A protein surface that mixes nonpolar side chains with charges and exposed backbone poses a chemical problem: a binder must displace water while compensating the polar groups it covers. Here that surface spans helices, strands and loops of a YraN family protein from Candidatus Paracaedibacteraceae bacterium 'Lake Konstanz', and the binder is a nanobody. Every structure and outcome below is computed, and none is measured.

Target sequence: MQGESVALAFLNLHGYHILAKRYRTPYGEIDIIARYETMIVCVEVKTRSTLNASLHAIQVRQQERIMNAYLHFIQSFPDYANDAVRFDVIVCAPNSKPLHIKNAFEANHD

Starting nanobody: QVQLQESGGGLVQPGGSLRLSCAASGTIFSLRVMGWYRQAPGKERELVASIGVKDITAYAESVEGRFTISRDNVKNTLYLQMNSLKPEDTAMYYCRDRLRNSWGQGTQVTVSS

Predicted complex (target, then binder):
Amino acid sequence: MQGESVALAFLNLHGYHILAKRYRTPYGEIDIIARYETMIVCVEVKTRSTLNASLHAIQVRQQERIMNAYLHFIQSFPDYANDAVRFDVIVCAPNSKPLHIKNAFEANHD
Amino acid sequence: QVQLQESGGGLVQPGGSLRLSCAASGTIFSLRVMGWYRQAPGKERELVASIGVKDITAYAESVEGRFTISRDNVKNTLYLQMNSLKPEDTAMYYCRDRLRNSWGQGTQVTVSS
């Protein structure tokens, strides 16, 4: 099973409503955009052989691309522009429950 | 966390200009994903302009060509230059740090003859 498909199923199970998959823009891309209550959650999916906290870090360049794609999304869909946003990582490994890291970009603030 | 303080609002005649500022303080060292919003009486708050990483900007159609968002990460300050103001631009204007989901308290802009 593809890691993205596992992440989608995991999000649906936990009350997230999927808004977009593989959202691509000239400035960046987001694997999954979901809504949880009134919050927009941008998810990067990582597939690994084992679950390890050090394996879910997102490179600064990729964070920048995700954030700029998010801005494109709310410009294209203004009804979501007032919602708060959270940037998450979901790490998938074979035969393991996905690891959901919320607010994954805060560790990389300046 | 970050604290945001808007300033520069006021009363202006149609066709006039204002420059709004949003000063950031706290433990923040840079402003990465920011926006200006406005809320007119009885209306929902709406996104007016946004600025992302590497100065990628976007504007609502109603203000494009008239408003310019910019930032100074040395001063940790976000700006909105508003030109050719119209009565329909009357609103409370808020800055927002999207990464930290923080709002300022707002600054009033009133455009009337």
């Amino acid at each position: 099973m593809q890691g993205e498909s596992v992440a989608l199923a995991f999000l649906n199970l936990h009350g997230y409503h999927i808004l977009a998959k593989r959202y691509r823009t000239p400035y960046g891309e987001i694997d999954i955009i979901a809504r949880y209550e009134t919050m927009i959650v941008c998810v990067e999916v990582k597939t690994r052989s084992t679950l390890n906290a050090s394996l879910h870090a997102i490179q600064v360049r990729q964070q920048e691309r995700i954030m700029n794609a998010y801005l494109h999304f709310i410009q294209s869909f203004p009804d979501y522009a007032n919602d708060a946003v959270r940037f998450d990582v979901i790490v998938c490994a074979p035969n393991s429950k996905p690891l959901h890291i919320k607010n994954a970009f805060e560790a990389n603030h300046d | 966390q970050v604290q945001l303080q808007e300033s520069g609002g006021g009363l202006v005649q149609p066709g006039g200009s204002l420059r709004l500022s949003c000063a950031a303080s706290g433990t923040i060292f840079s402003l990465r994903v920011m926006g200006w919003y406005r809320q007119a009486p009885g209306k929902e708050r709406e996104l007016v302009a946004s600025i992302g990483v590497k100065d990628i900007t976007a504007y609502a159609e109603s203000v494009e060509g008239r408003f310019t968002i910019s930032r100074d990460n040395v001063k940790n300050t976000l700006y909105l230059q508003m030109n050719s103001l119209k009565p329909e631009d009357t609103a409370m204007y808020y800055c927002r740090d999207r990464l930290r989901n923080s709002w300022g308290q707002g600054t009033q802009v009133t455009v009337s003859s």

Numbering runs sequentially along each chain rather than by an antibody scheme. Each variant is made from the baseline, the best design so far.

## Variant 1

Do the nanobody mutations Tyr59→Leu, Arg96→Ile, Arg98→Ala and Leu99→Trp compromise predicted binding?

Result: Yes, severely. In the baseline's CDR3, Arg96 and Arg98 hydrogen-bond to target backbone, Arg98 also bonds to target Tyr70, and Leu99 rests against target Phe87. CDR2's Tyr59 only grazes the target. The variant cannot be placed reliably, and no single mutation can be blamed.

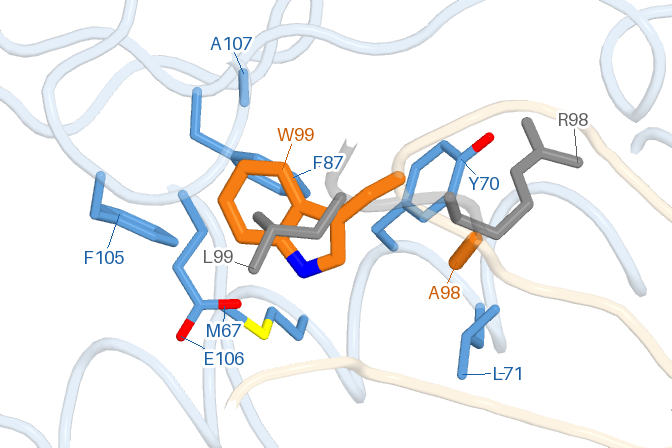
Arg98→Ala and Leu99→Trp near target Tyr70 and Phe87, with old side chains gray, new ones orange and target residues blue. The close-ups each come from a single predicted structure, whose polar contacts are dashed; the discussion ignores those that don't recur across predictions.

## Variant 2

Do Val33→Ala, Ile56→Arg, Ala58→Leu and Leu99→Ser loosen the nanobody's modelled hold?

Result: Yes, greatly, and no dependable pose emerges. Shrinking Val33 and Leu99 may uncover target Met67, Leu71 and Phe87. The other mutations add charge beside target Tyr27 and bulk beside Gln75, so the cause remains unresolved.

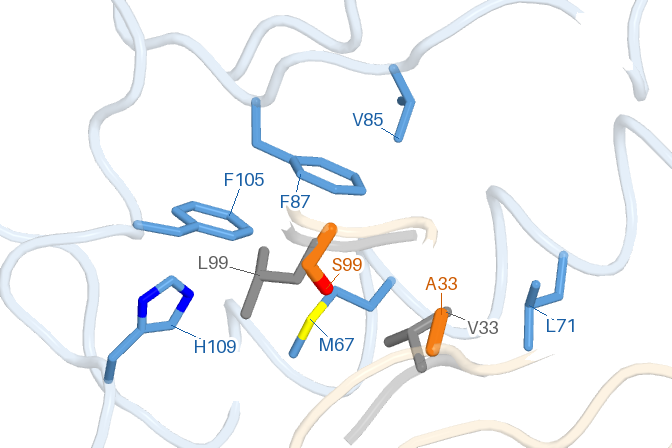
Leu99→Ser and Val33→Ala, overlaid on the baseline pose near target Met67, Leu71 and Phe87.

## Variant 3

Does Ile56→Phe gain or lose predicted affinity?

Result: It gains substantially and becomes the baseline. This CDR2 position keeps its contacts with target Tyr27 and Asn68 and now also reaches Leu71 and His72. The broad aromatic ring probably covers this surface more fully than isoleucine does.

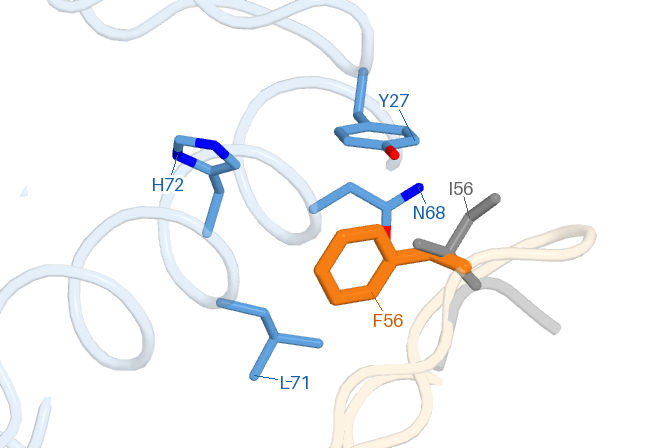
Ile56→Phe beside target Tyr27, Asn68, Leu71 and His72.

## Variant 4

How should Thr27→Val with Gly52→Pro rank against the baseline in predicted binding?

Result: Far below it, without a reliable pose. CDR1's Thr27 has no lasting target contact, while CDR2's Gly52 brushes target Asn68 and Leu71. Proline may impose an unsuitable backbone shape there, although it is not tested alone.

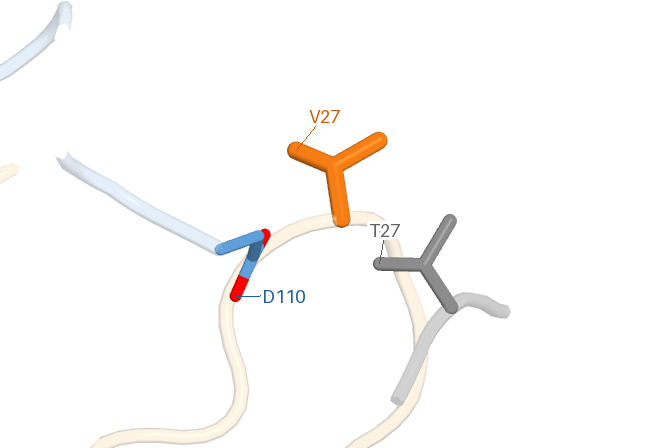
Thr27→Val, overlaid on the baseline pose near target Asp110.

## Variant 5

What binding outcome is expected from Arg32→Met?

Result: Likely comparable to the baseline, which keeps Arg32. This CDR1 side chain trades packing against target Met67 for packing against His109, apparently an even exchange.

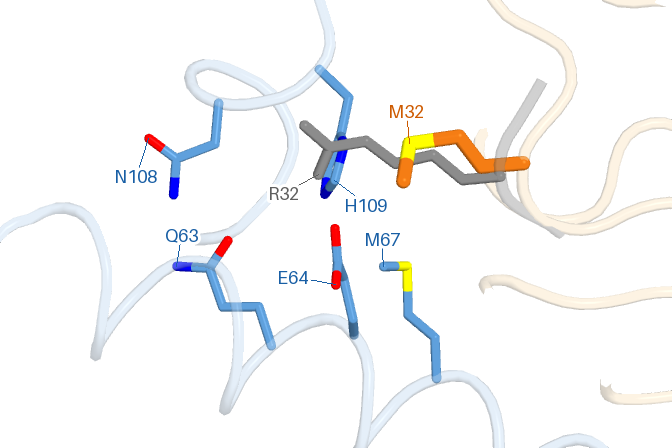
Arg32→Met near target Met67 and His109.

## Variant 6

Does Asn101→Lys compromise predicted binding?

Result: Yes. CDR3's Asn101 lies against target Ala84 and hydrogen-bonds to the backbone of Val85, whereas lysine only skims target Thr38 and Ala84. The short amide seems to fit this strand better. Contacts appear elsewhere, including a backbone bond from binder Arg98 to target Val85, but binder Lys54 also approaches target Arg61, a potentially repulsive pairing.

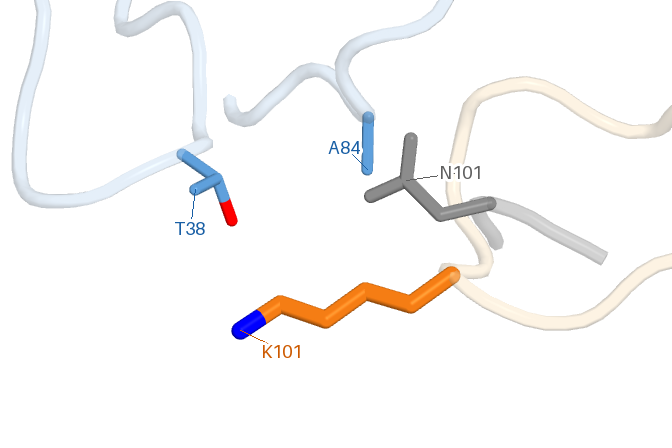
Asn101→Lys near target Thr38 and Ala84, with the old binder overlaid on the new pose.

## Variant 7

Do Thr27→Arg, Ile51→Leu, Phe56→Arg and Arg100→Lys weaken the modelled hold?

Result: Yes, sharply, leaving the binder's placement uncertain. Of these baseline residues, only Phe56 makes substantial target contact. Replacing its ring with a charge beside target Tyr27 and Leu71 is a plausible cause, though not an isolated one.

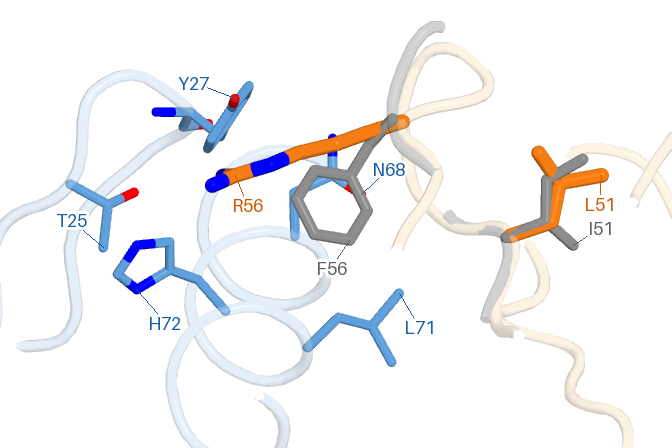
Phe56→Arg and Ile51→Leu, overlaid on the baseline pose near target Tyr27, Asn68 and Leu71.

## Variant 8

Do Gly52→Leu, Arg98→Thr, Arg100→Lys and Asn101→Trp raise or lower predicted affinity?

Result: They lower it greatly. Leucine might crowd the target helix, while replacing Arg98 and Asn101 removes side chains that bond to target backbone. Without a trustworthy pose, both explanations are tentative.

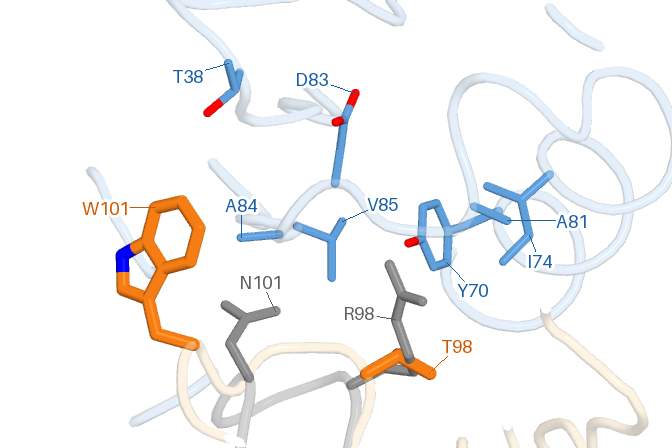
Arg98→Thr and Asn101→Trp, overlaid on the baseline pose near target Tyr70, Ala84 and Val85.

## Variant 9

Where does the combination Ile28→Ser, Tyr59→Phe, Arg96→Lys and Asn101→Asp rank in predicted binding?

Result: Below the baseline. Position 96 loses its hydrogen bonds to the backbone of target Ala81 and Asn82, position 101 its bond to Val85, and position 59 its backbone bond to Gln75. Ile28 has little contact to lose. Lysine lacks arginine's broad array of donors and aspartate lacks asparagine's donor, which may explain why new contacts with target Ile74 and Gln75 fail to compensate.

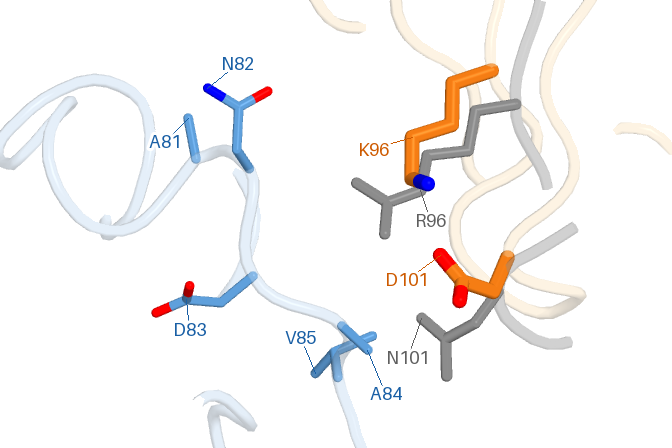
Arg96→Lys and Asn101→Asp beside target Ala81 through Val85.

## Variant 10

What is expected of binding with Gly52→Gln and Ala58→Gln?

Result: Likely much impaired, with no credible pose. Both small residues face the target helix, Gly52 near Asn68 and Leu71, and Ala58 against Gln75. Long polar side chains may fit poorly at either position or both.

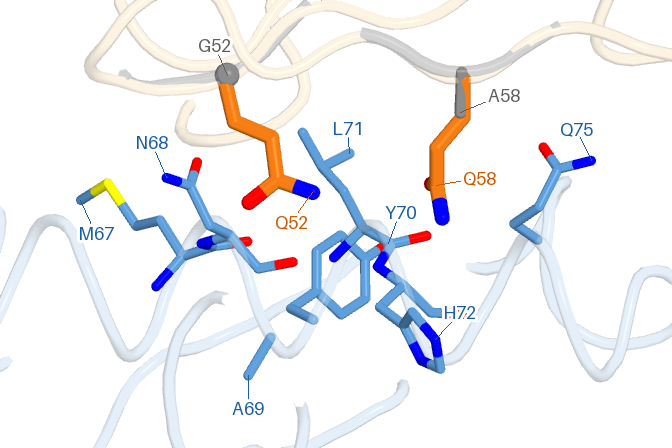
Gly52→Gln and Ala58→Gln, overlaid on the baseline pose near target Asn68, Leu71 and Gln75.

## Variant 11

Do Arg32→Leu, Gly52→Leu, Lys54→Ser and Arg98→Pro compromise predicted binding?

Result: Yes, severely. In the baseline, Arg32 meets target Met67, Arg98 bonds to target Tyr70, Ala81 and Asp83, and Gly52 and Lys54 touch the target lightly. The variant has no dependable pose to explain the loss, and the combined result says little about each mutation.

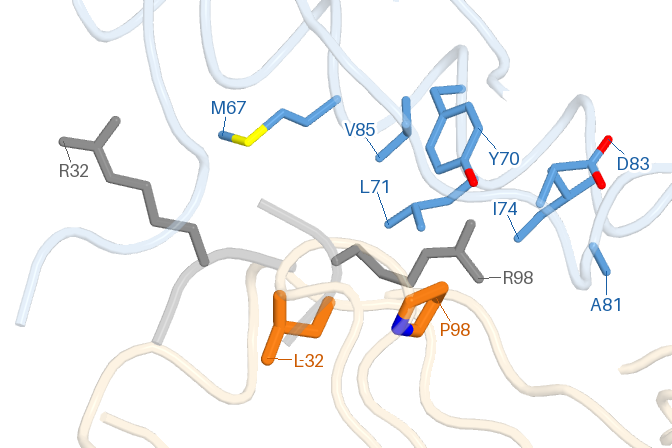
Arg98→Pro and Arg32→Leu near target Met67, Tyr70 and Val85.

## Variant 12

Does Ser30→Thr reduce the modelled hold?

Result: No, it is about the same, and Ser30 stays. Neither residue makes persistent target contact from this CDR1 position, so the added methyl group probably has little to act on.

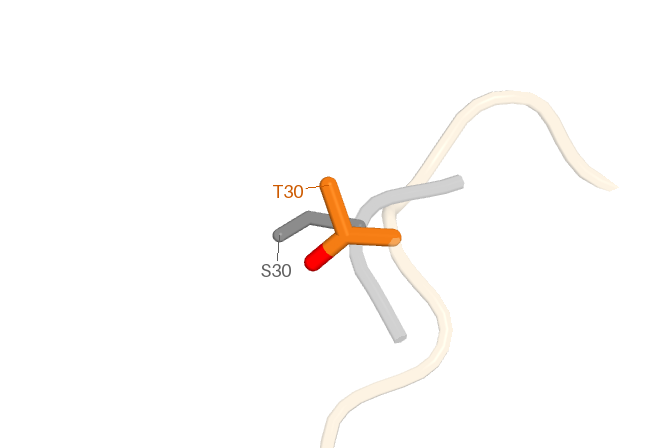
Ser30→Thr, with no target residue close enough to draw.

## Variant 13

Is predicted affinity gained or lost with Ile28→Val, Arg32→Ile, Gly52→Gln and Leu99→Met?

Result: Much is lost, and the complex cannot be modelled confidently. Packing by Arg32 against target Met67 and by Leu99 against target Phe87 may be disturbed. Gln52 recurs from variant 10, making it a suspect without proving it responsible.

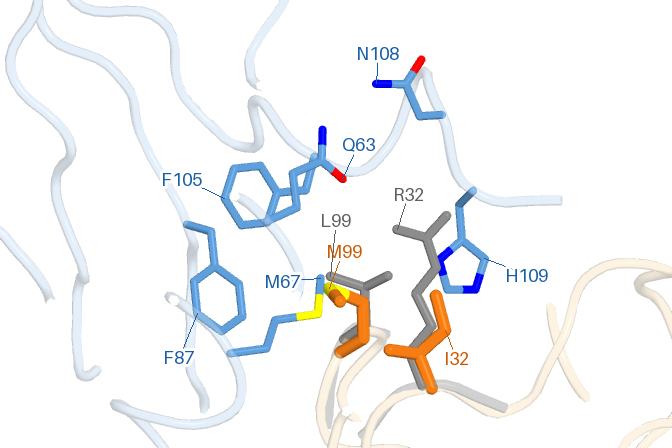
Leu99→Met and Arg32→Ile, overlaid on the baseline pose near target Met67, Phe87 and Phe105.

## Variant 14

How does predicted binding rank after Arg32→Phe, Val53→Asn, Phe56→Met and Tyr59→Ser?

Result: Far below the baseline. Phe32 scarcely reaches target Met67, position 53 loses its backbone bond to Asn68, and Met56 misses His72, although Ser59 keeps the backbone bond to Gln75. Binder Ser50, Ala58 and Asn101 also lose contacts. This suggests a widespread loosening that a new backbone bond from Arg98 to target Val85 cannot offset.

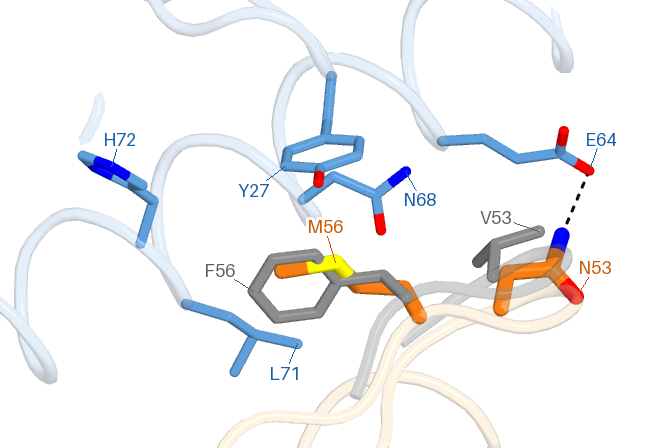
Phe56→Met and Val53→Asn near target Tyr27, Glu64, Asn68 and His72.

## Variant 15

What binding outcome is expected from Arg98→Pro with Leu99→Ile?

Result: Likely improved, and both mutations join the baseline. Pro98 gives up arginine's bonds to target Tyr70, Ala81 and Asp83, instead packing against Val85 and forming a backbone-to-backbone hydrogen bond with it. Ile99 still meets target Phe87.

Elsewhere, the binder gains packing against target Tyr70 and Asn82, while Phe56 loses target His72 and Asn101 loses its bond to Val85. Proline's rigidity may settle CDR3 along the strand, though its effect cannot be separated from isoleucine's. Its presence in variant 11 shows that the accompanying mutations matter.

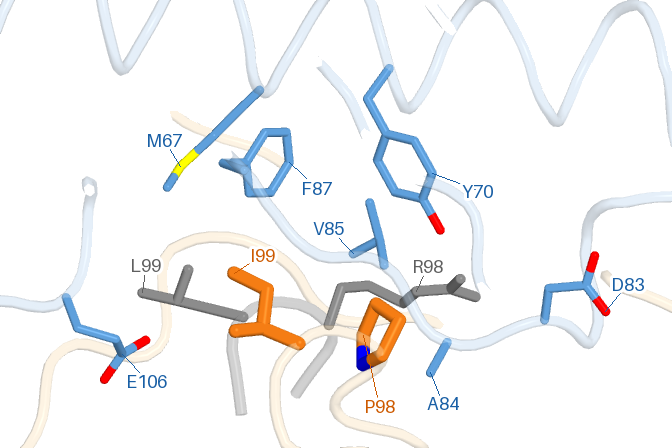
Arg98→Pro and Leu99→Ile near target Tyr70, Val85 and Phe87.

## Variant 16

Do Phe29→Lys, Arg32→Leu, Gly52→Thr and Tyr59→His compromise predicted binding?

Result: No, they improve it, and all are kept. Lys29 reaches target Asp110, where phenylalanine has no stable contact. Leu32 sacrifices arginine's hydrogen bonds to target Gln63 and Phe105 but nestles among Met67, Phe105, Glu106 and His109. Thr52 packs against target Met67 and Leu71, suggesting room for a compact side chain.

These gains apparently outweigh the loss of position 59's bond to target Gln75, Val33's contact with Tyr70, and Val53's contacts with Glu64 and Asn68. No mutation can be credited individually.

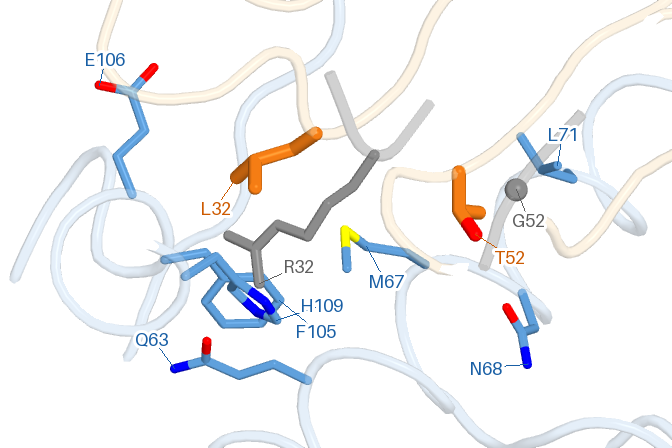
Arg32→Leu and Gly52→Thr near target Met67, Leu71, Phe105 and His109.

## What the target wants

Variant 16 is the best design overall, with a confidently modelled interface and far better predicted binding than the start. It carries Phe29→Lys, Arg32→Leu, Gly52→Thr, Ile56→Phe, Tyr59→His, Arg98→Pro and Leu99→Ile.

Final nanobody: QVQLQESGGGLVQPGGSLRLSCAASGTIKSLLVMGWYRQAPGKERELVASITVKDFTAHAESVEGRFTISRDNVKNTLYLQMNSLKPEDTAMYYCRDPIRNSWGQGTQVTVSS

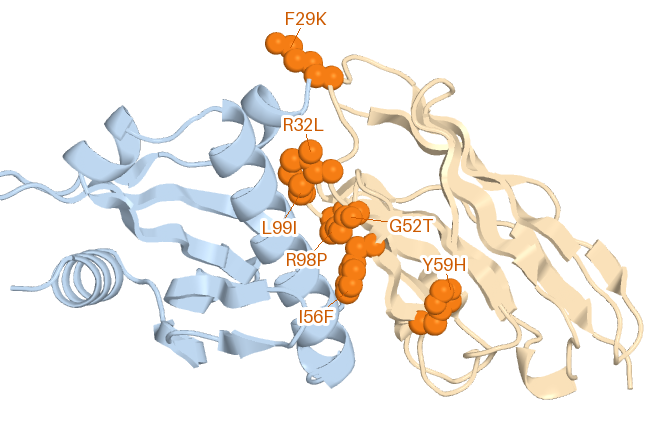
The final complex, with the target pale blue, the binder pale orange and side chains that differ from the start as orange spheres.

The predictions favor covering target Met67 and Leu71 with nonpolar or compact side chains: binder Leu32, Val33, Ser50, Thr52 and Phe56. The aromatic ring at 56 has the clearest support, being the only improvement from a single mutation. Along the target strand, they favor Pro98 against Val85 together with an aliphatic residue at 99 against Phe87.

The target loop from Ala81 to Asp83 takes hydrogen bonds from binder Arg96 and framework Tyr37 and Arg45. Binder Lys29, Lys54 and Arg100 meet the acidic target residues Asp110, Glu64 and Glu106, respectively.

The predictions disfavor lysine in place of Asn101. On weaker evidence from combined mutations, they also argue against arginine at 56, replacing Arg96, enlarging Ala58, and proline, leucine or glutamine at 52.